# Side-chain swaps in a minibinder against Cas4

The target was the CRISPR-associated exonuclease Cas4 from Thermoproteaceae.

Target sequence: MTYKPTPKDVLELMWCPRYLWYMRHIPLPPTERMLAGKRAEAAAVRRLSAMLKAEPKLVYVDVGWARGVIDAVAKRRSPVEVKLGPRREIYRWQLYAEAYLLANALRMAVYEAYIYYIDRDQLDKYAIGPDELKTGEILLKKAKKVVEGPPPISSKTPKCGYCEYRNICEIAQA

Starting binder sequence: MLTEEERRRQNAALIAKLRALLEAAKTDPEARRRYFALLDSVEPDPEIEFSDEEEDALFDIRLEAQKLEQ

Modelled complex:
Amino acid sequence: MTYKPTPKDVLELMWCPRYLWYMRHIPLPPTERMLAGKRAEAAAVRRLSAMLKAEPKLVYVDVGWARGVIDAVAKRRSPVEVKLGPRREIYRWQLYAEAYLLANALRMAVYEAYIYYIDRDQLDKYAIGPDELKTGEILLKKAKKVVEGPPPISSKTPKCGYCEYRNICEIAQA
Amino acid sequence: MLTEEERRRQNAALIAKLRALLEAAKTDPEARRRYFALLDSVEPDPEIEFSDEEEDALFDIRLEAQKLEQ
Repeated sequence: MTYKPTPKDVLELMWCPRYLWYMRHIPLPPTERMLAGKRAEAAAVRRLSAMLKAEPKLVYVDVGWARGVIDAVAKRRSPVEVKLGPRREIYRWQLYAEAYLLANALRMAVYEAYIYYIDRDQLDKYAIGPDELKTGEILLKKAKKVVEGPPPISSKTPKCGYCEYRNICEIAQA
Repeated sequence: MLTEEERRRQNAALIAKLRALLEAAKTDPEARRRYFALLDSVEPDPEIEFSDEEEDALFDIRLEAQKLEQ
């Protein structure tokens, strides 16, 4: 089976390319935080049905070389990503990848995308134009190259201290 | 300028045509090309105003059709 990059891979790429590589080649069991986040996100998607004016369901998209699962689609046109926890600028890259996949898999215009923050009950809006769609495509391609290549070289940063791979990562141990 | 009734009829005919082409596209490459050409001519056209029910139908059609691209 040929590897297909996802918007989650884009998020991991932007956090640390070497982390993305580890996650795809040496997967670890999910942490309690990851499991709690997935449960909360699933519950929140069900609550968004009134806001979306549709049955809550995951939207699967595939453009052949890349794929994704979008938490919800607002107004029949706009991807919605659901997050537990604080706002983070890095999430917009995942959202741009979702917008690219939605627009190209379904052959429709996407003008807006959203992040819903569960604990704030807040919906942040992002404008989507040709540059954002192109960025999503580029980042999905970069994620594919990273996963299919050797472990990328990165710089040690403070986040390495709580990386799940810190004990085997030569960068984190340096 | 179309009346609301005329608009509903025109949009229903468009959706029916898309569904017929999508069904034919499962076995006929020419129907597949016609399907995507018709769909692309609809998006984005600000002169075409769809109801909520019509937008739902178009979204479902798009979901079904993505398998033709794979």

All structures and effects described here were predicted by computation, and none was measured experimentally.

## Glutamate 55 to proline

Swapping glutamate 55 to proline, in binder helix 3, weakened the modelled interaction relative to the starting design. Glu55 had rested against target Arg76, whereas the mutant could not be placed reliably. Proline lacks a backbone amide hydrogen and may have disturbed the helix.

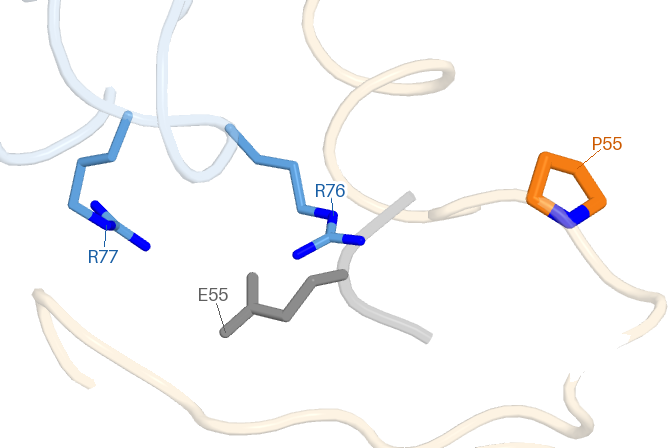
Glutamate 55 to proline, overlaid on the earlier pose near target Arg76 and Arg77, with the old side chain gray, the new one orange and target residues blue. These views use one predicted model apiece and draw its polar contacts as dashes; the text goes by what most predictions agree on, which may be fewer bonds.

## Glutamate 55 to arginine

Changing binder glutamate 55 to arginine left the modelled interaction about as strong as before. Arg55 still lay against target Arg76, suggesting that this contact did not require a negative charge. Elsewhere, binder Gln70 gained a hydrogen bond to the backbone of target Asp62, and binder Arg62 was no longer near the like charge of target Arg77, but binder Asp52 lost its salt bridge to target Arg76. These changes may have offset one another, and the swap was not kept.

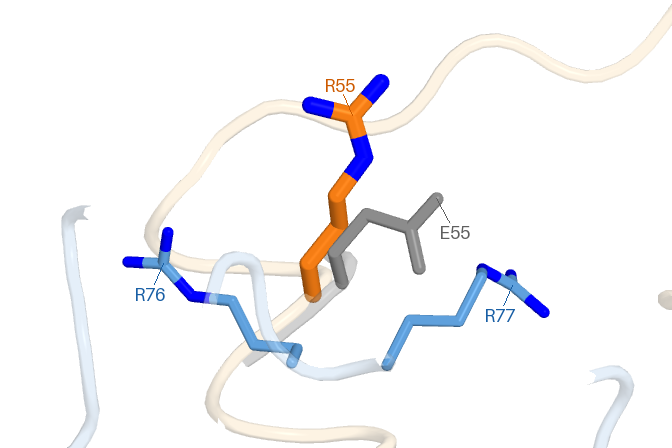
Glutamate 55 to arginine, beside target Arg76 and Arg77.

## Phenylalanine 59 to glutamine

The modelled interaction became weaker on swapping phenylalanine 59 to glutamine in binder helix 3. The ring had nestled among target Val59, Val73, Arg76, Leu106 and Met108. The mutant had no dependable pose, probably because a polar amide suited this largely hydrophobic patch poorly.

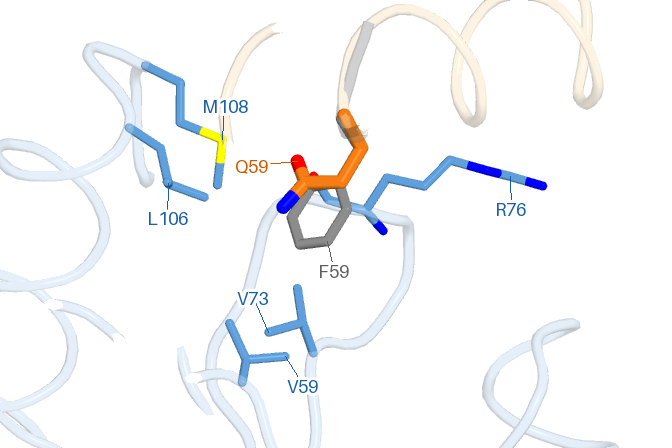
Phenylalanine 59 to glutamine, overlaid on the earlier pose with target Val59, Val73, Arg76, Leu106 and Met108.

## Arginine 62 to glutamine

The swap of arginine 62 to glutamine, also in binder helix 3, gave a weaker modelled interaction. Although close to the positive charge of target Arg77, Arg62 had contacted target Leu106 and Met108 and hydrogen-bonded to the Leu106 backbone. The mutant's placement was uncertain, but the shorter glutamine may have lacked the reach for these contacts.

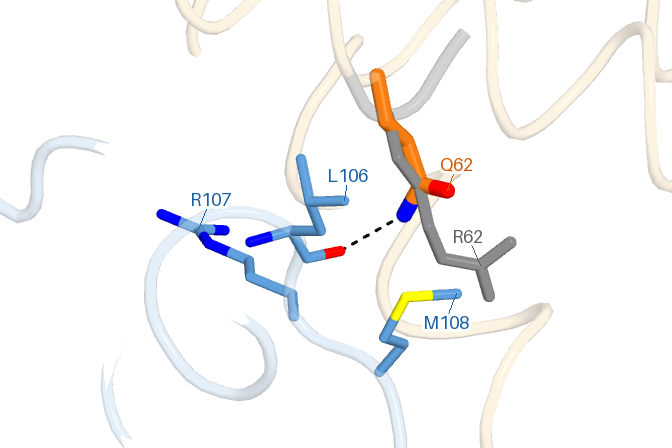
Arginine 62 to glutamine, with target Leu106, Arg107 and Met108.

## Phenylalanine 59 to histidine

Swapping binder phenylalanine 59 to histidine weakened the modelled interaction, so the starting sequence remained the best design so far. No reliable pose emerged. Histidine is aromatic but smaller and more polar than phenylalanine, so this result, like that for glutamine, suggested that the patch around target Leu106 and Met108 favored a nonpolar partner.

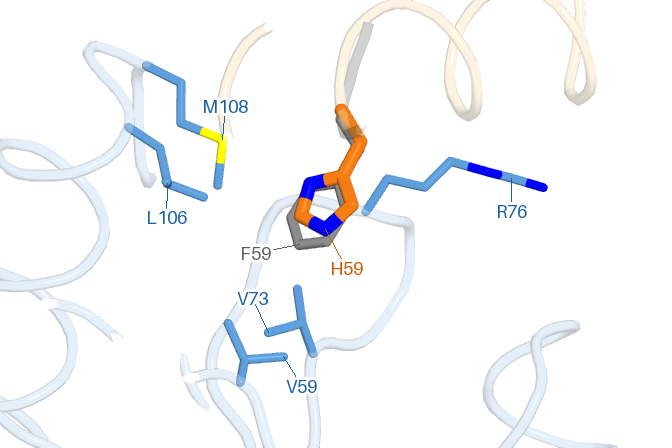
Phenylalanine 59 to histidine, overlaid on the earlier pose with target Val59, Val73, Arg76, Leu106 and Met108.

## Glutamate 43 to aspartate and glutamine 66 to asparagine

A mutant combining glutamate 43 to aspartate in binder helix 2 with glutamine 66 to asparagine in helix 3 showed essentially no change in the modelled interaction. Asp43 retained the salt bridge to target Arg77 and the contact with Met108, and added a hydrogen bond to the backbone of target Ala109, which binder Pro44 now also touched. Asn66 stayed against target Ala105 and Leu106, but hydrogen-bonded to the target backbone at Asp62 and Ala105 instead of Tyr60 and Asp62. The shorter side chains thus rearranged contacts without a net benefit, and the pair was set aside.

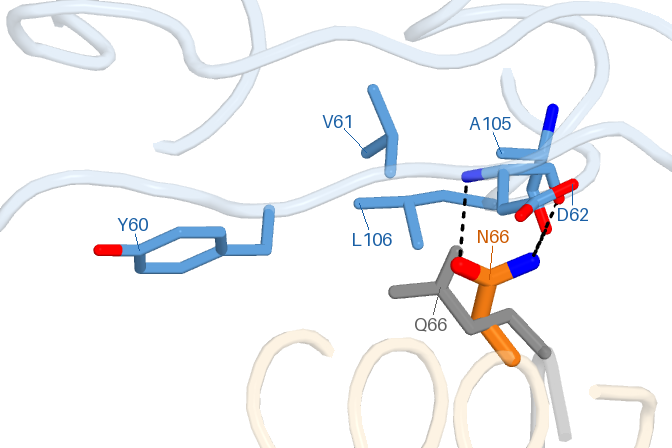
Glutamine 66 to asparagine, with target Tyr60, Val61, Asp62, Ala105 and Leu106.

## Glutamate 69 to serine

The modelled interaction held steady after swapping glutamate 69 to serine at the end of binder helix 3. Glu69 had formed a salt bridge with target Arg107, while serine made no persistent target contact. The bridge may have been dispensable because binder Asp40 also paired with that arginine. The swap was not adopted.

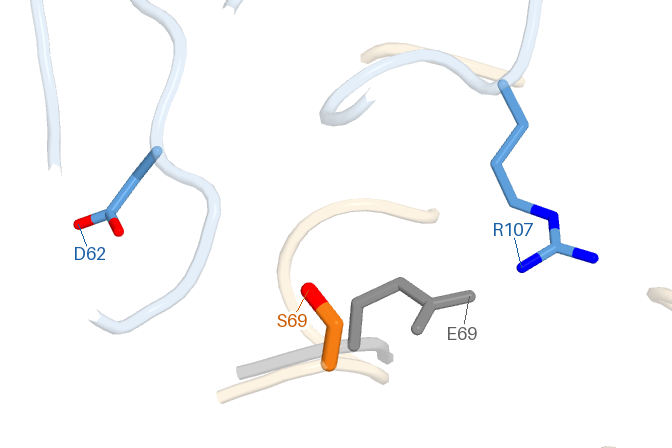
Glutamate 69 to serine, near target Asp62 and Arg107.

## Leucine 39 to valine and glutamate 43 to aspartate

Together, leucine 39 to valine and glutamate 43 to aspartate, both in binder helix 2, strengthened the modelled interaction, and this mutant became the best design so far. Leu39 had only grazed target Leu106 and Arg107, and Val39 made no lasting contact here. Asp43 preserved the contacts with target Arg77 and Met108, while also touching target Ala109 and hydrogen-bonding to its backbone. The shorter acid may have fitted this target loop more closely. However, neither swap was tested alone, and Asp43 had brought no gain alongside Asn66, so the credit belonged to the pair.

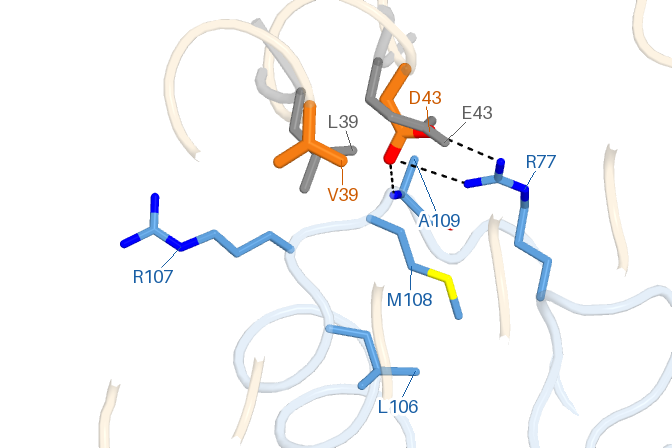
Leucine 39 to valine and glutamate 43 to aspartate, with target Arg77, Leu106, Arg107, Met108 and Ala109.

## Glutamate 55 to methionine and phenylalanine 59 to tryptophan

Changing binder glutamate 55 to methionine and phenylalanine 59 to tryptophan made the modelled interaction weaker than in the best design so far. Both original residues had touched target Arg76, and the mutant could not be positioned with confidence. The bulkier tryptophan may have fitted the hydrophobic patch poorly, although this mutant could not separate the two effects.

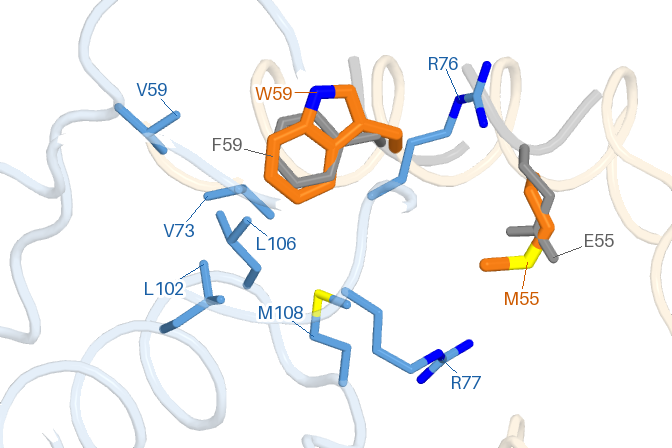
Glutamate 55 to methionine and phenylalanine 59 to tryptophan, with target residues including Val59, Val73, Arg76, Leu106 and Met108.

## Glutamate 55 to methionine and alanine 65 to glycine

With glutamate 55 to methionine and alanine 65 to glycine, both in binder helix 3, the modelled interaction grew stronger, and both swaps were carried forward. Met55 leaned on target Arg76 as glutamate had, and neither alanine nor glycine at position 65 consistently touched the target. Methionine may have suited the aliphatic part of the arginine, but the unchanged contacts did not establish which swap helped or why.

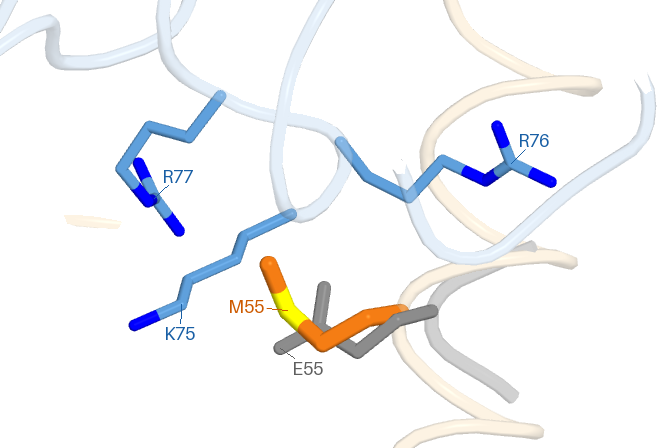
Glutamate 55 to methionine, beside target Lys75, Arg76 and Arg77.

## Phenylalanine 36 to valine and aspartate 40 to glutamate

Swapping phenylalanine 36 to valine and aspartate 40 to glutamate in binder helix 2 made no appreciable difference to the modelled interaction. Val36 touched target Arg107 as phenylalanine had, and Glu40 maintained the salt bridge to that arginine while also lying against it. A nonpolar group and an acid of different sizes apparently served about equally well. Neither swap was retained.

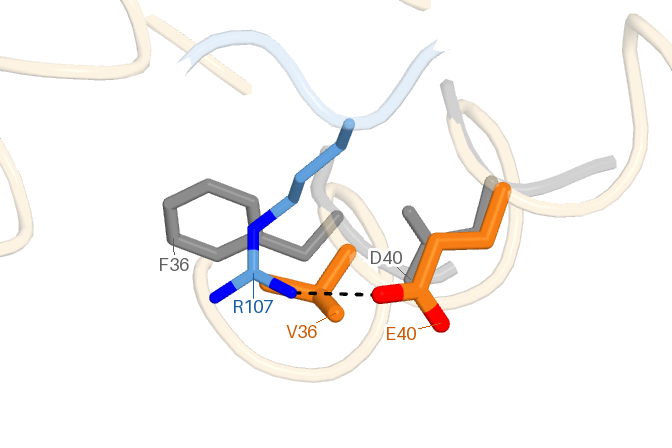
Phenylalanine 36 to valine and aspartate 40 to glutamate, around target Arg107.

## Arginine 62 to tyrosine and glutamine 66 to valine

The binder swaps arginine 62 to tyrosine and glutamine 66 to valine produced a much weaker modelled interaction. In the best design so far, Arg62 lay against target Leu106 and Met108, while Gln66 contacted target Val61, Ala105 and Leu106 and hydrogen-bonded to the backbone of Tyr60 and Asp62. The mutant yielded no trustworthy pose. A valine side chain cannot form those hydrogen bonds, and tyrosine is less flexible than arginine, so either swap could have contributed.

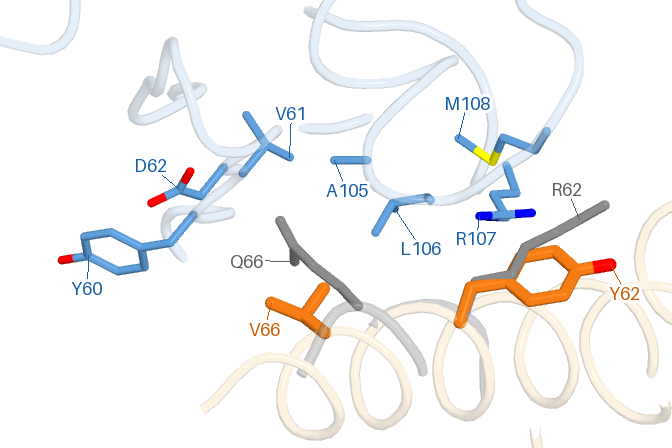
Arginine 62 to tyrosine and glutamine 66 to valine, overlaid on the earlier pose with target Tyr60 through Asp62 and Ala105 through Met108.

## Proline 44 to leucine

Changing proline 44 to leucine in binder helix 2 made the modelled interaction much stronger, and this mutant became the best design so far. Neither residue was in sustained contact with the target, so direct contacts did not explain the gain. Removing proline's backbone constraint may have helped the helix position neighboring binder Asp43.

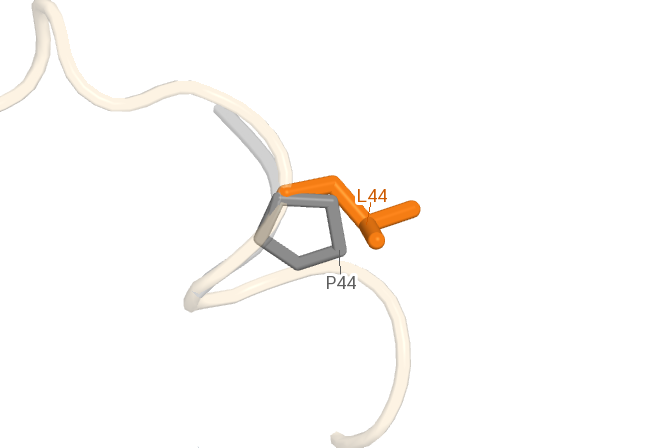
Proline 44 to leucine, with no target residue close enough to be drawn.

## Phenylalanine 59 to tryptophan

On its own, the binder swap of phenylalanine 59 to tryptophan weakened the modelled interaction and was not kept. Trp59 reached the same target residues, Val59, Val73, Arg76, Leu106 and Met108, but binder Asp56 no longer rested against target Arg76. The larger ring may have disturbed nearby packing. Taken with the glutamine and histidine mutants, this suggested that both size and hydrophobicity mattered here.

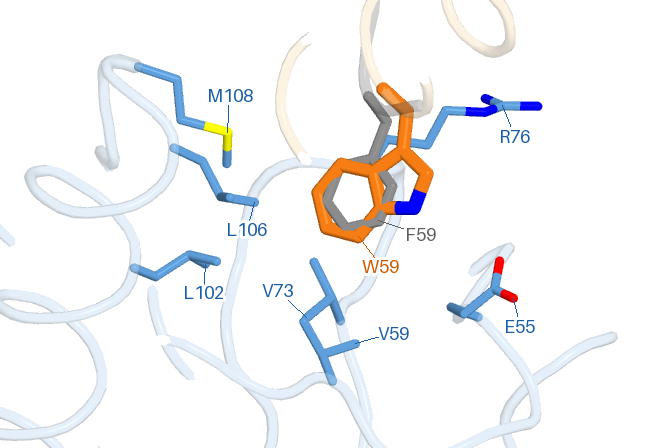
Phenylalanine 59 to tryptophan, with target residues including Val59, Val73, Arg76, Leu106 and Met108.

## Methionine 55 to alanine and glutamine 66 to phenylalanine

After swapping binder methionine 55 to alanine and glutamine 66 to phenylalanine, the modelled interaction was far weaker than in the best design so far. The mutant's pose was unreliable. Alanine offered less surface to target Arg76, and phenylalanine could not replace glutamine's hydrogen bonds to the backbone of target Tyr60 and Asp62. Both mutants with a nonpolar residue at position 66 thus fared very poorly, although each carried a second swap.

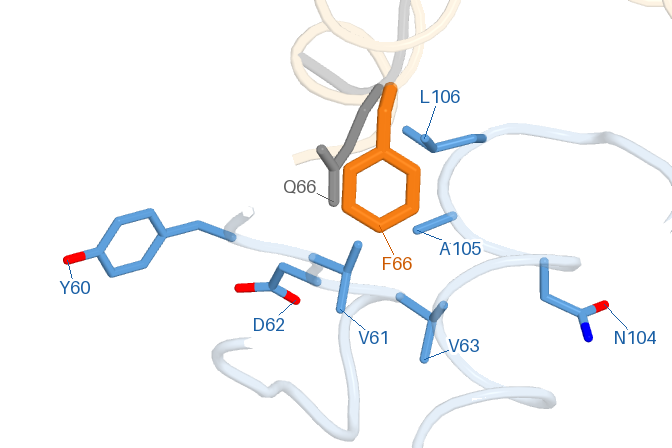
Glutamine 66 to phenylalanine, overlaid on the earlier pose with target Tyr60 through Val63 and Asn104 through Leu106.

## Final design and predicted preferences

The best design overall combined leucine 39 to valine, glutamate 43 to aspartate, proline 44 to leucine, glutamate 55 to methionine and alanine 65 to glycine. Its modelled interaction was much stronger than that of the starting design. In its confidently predicted interface, binder Val39 touched target Arg107, and binder Asp52 formed a salt bridge with target Lys53.

Final binder sequence: MLTEEERRRQNAALIAKLRALLEAAKTDPEARRRYFALVDSVDLDPEIEFSDEEMDALFDIRLEGQKLEQ

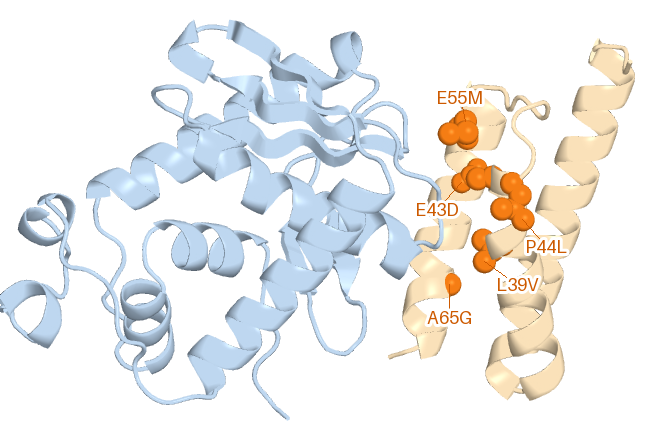
The final complex, with the target pale blue, the binder pale orange and side chains that differ from the start shown as orange spheres.

The predictions favored a binder whose helix 3 covered the target's hydrophobic patch with phenylalanine at position 59, supported by Leu63 and the long side chain of Arg62. At position 66 they favored an amide able to hydrogen-bond to the target backbone. Around this core, binder acids met target bases: Asp40 with Arg107, Asp43 with Arg77, Asp52 with Lys53 and Asp56 with Arg76. The salt bridge from binder Glu69 appeared dispensable, and positions 36 and 40 tolerated a joint change in size.

Within the binder, the predictions also preferred leucine over proline at position 44, Asp43 together with Val39, and Met55 together with Gly65. They disfavored proline at position 55, polar or larger side chains at 59, glutamine at 62 and, on the evidence of paired swaps only, nonpolar side chains at 66.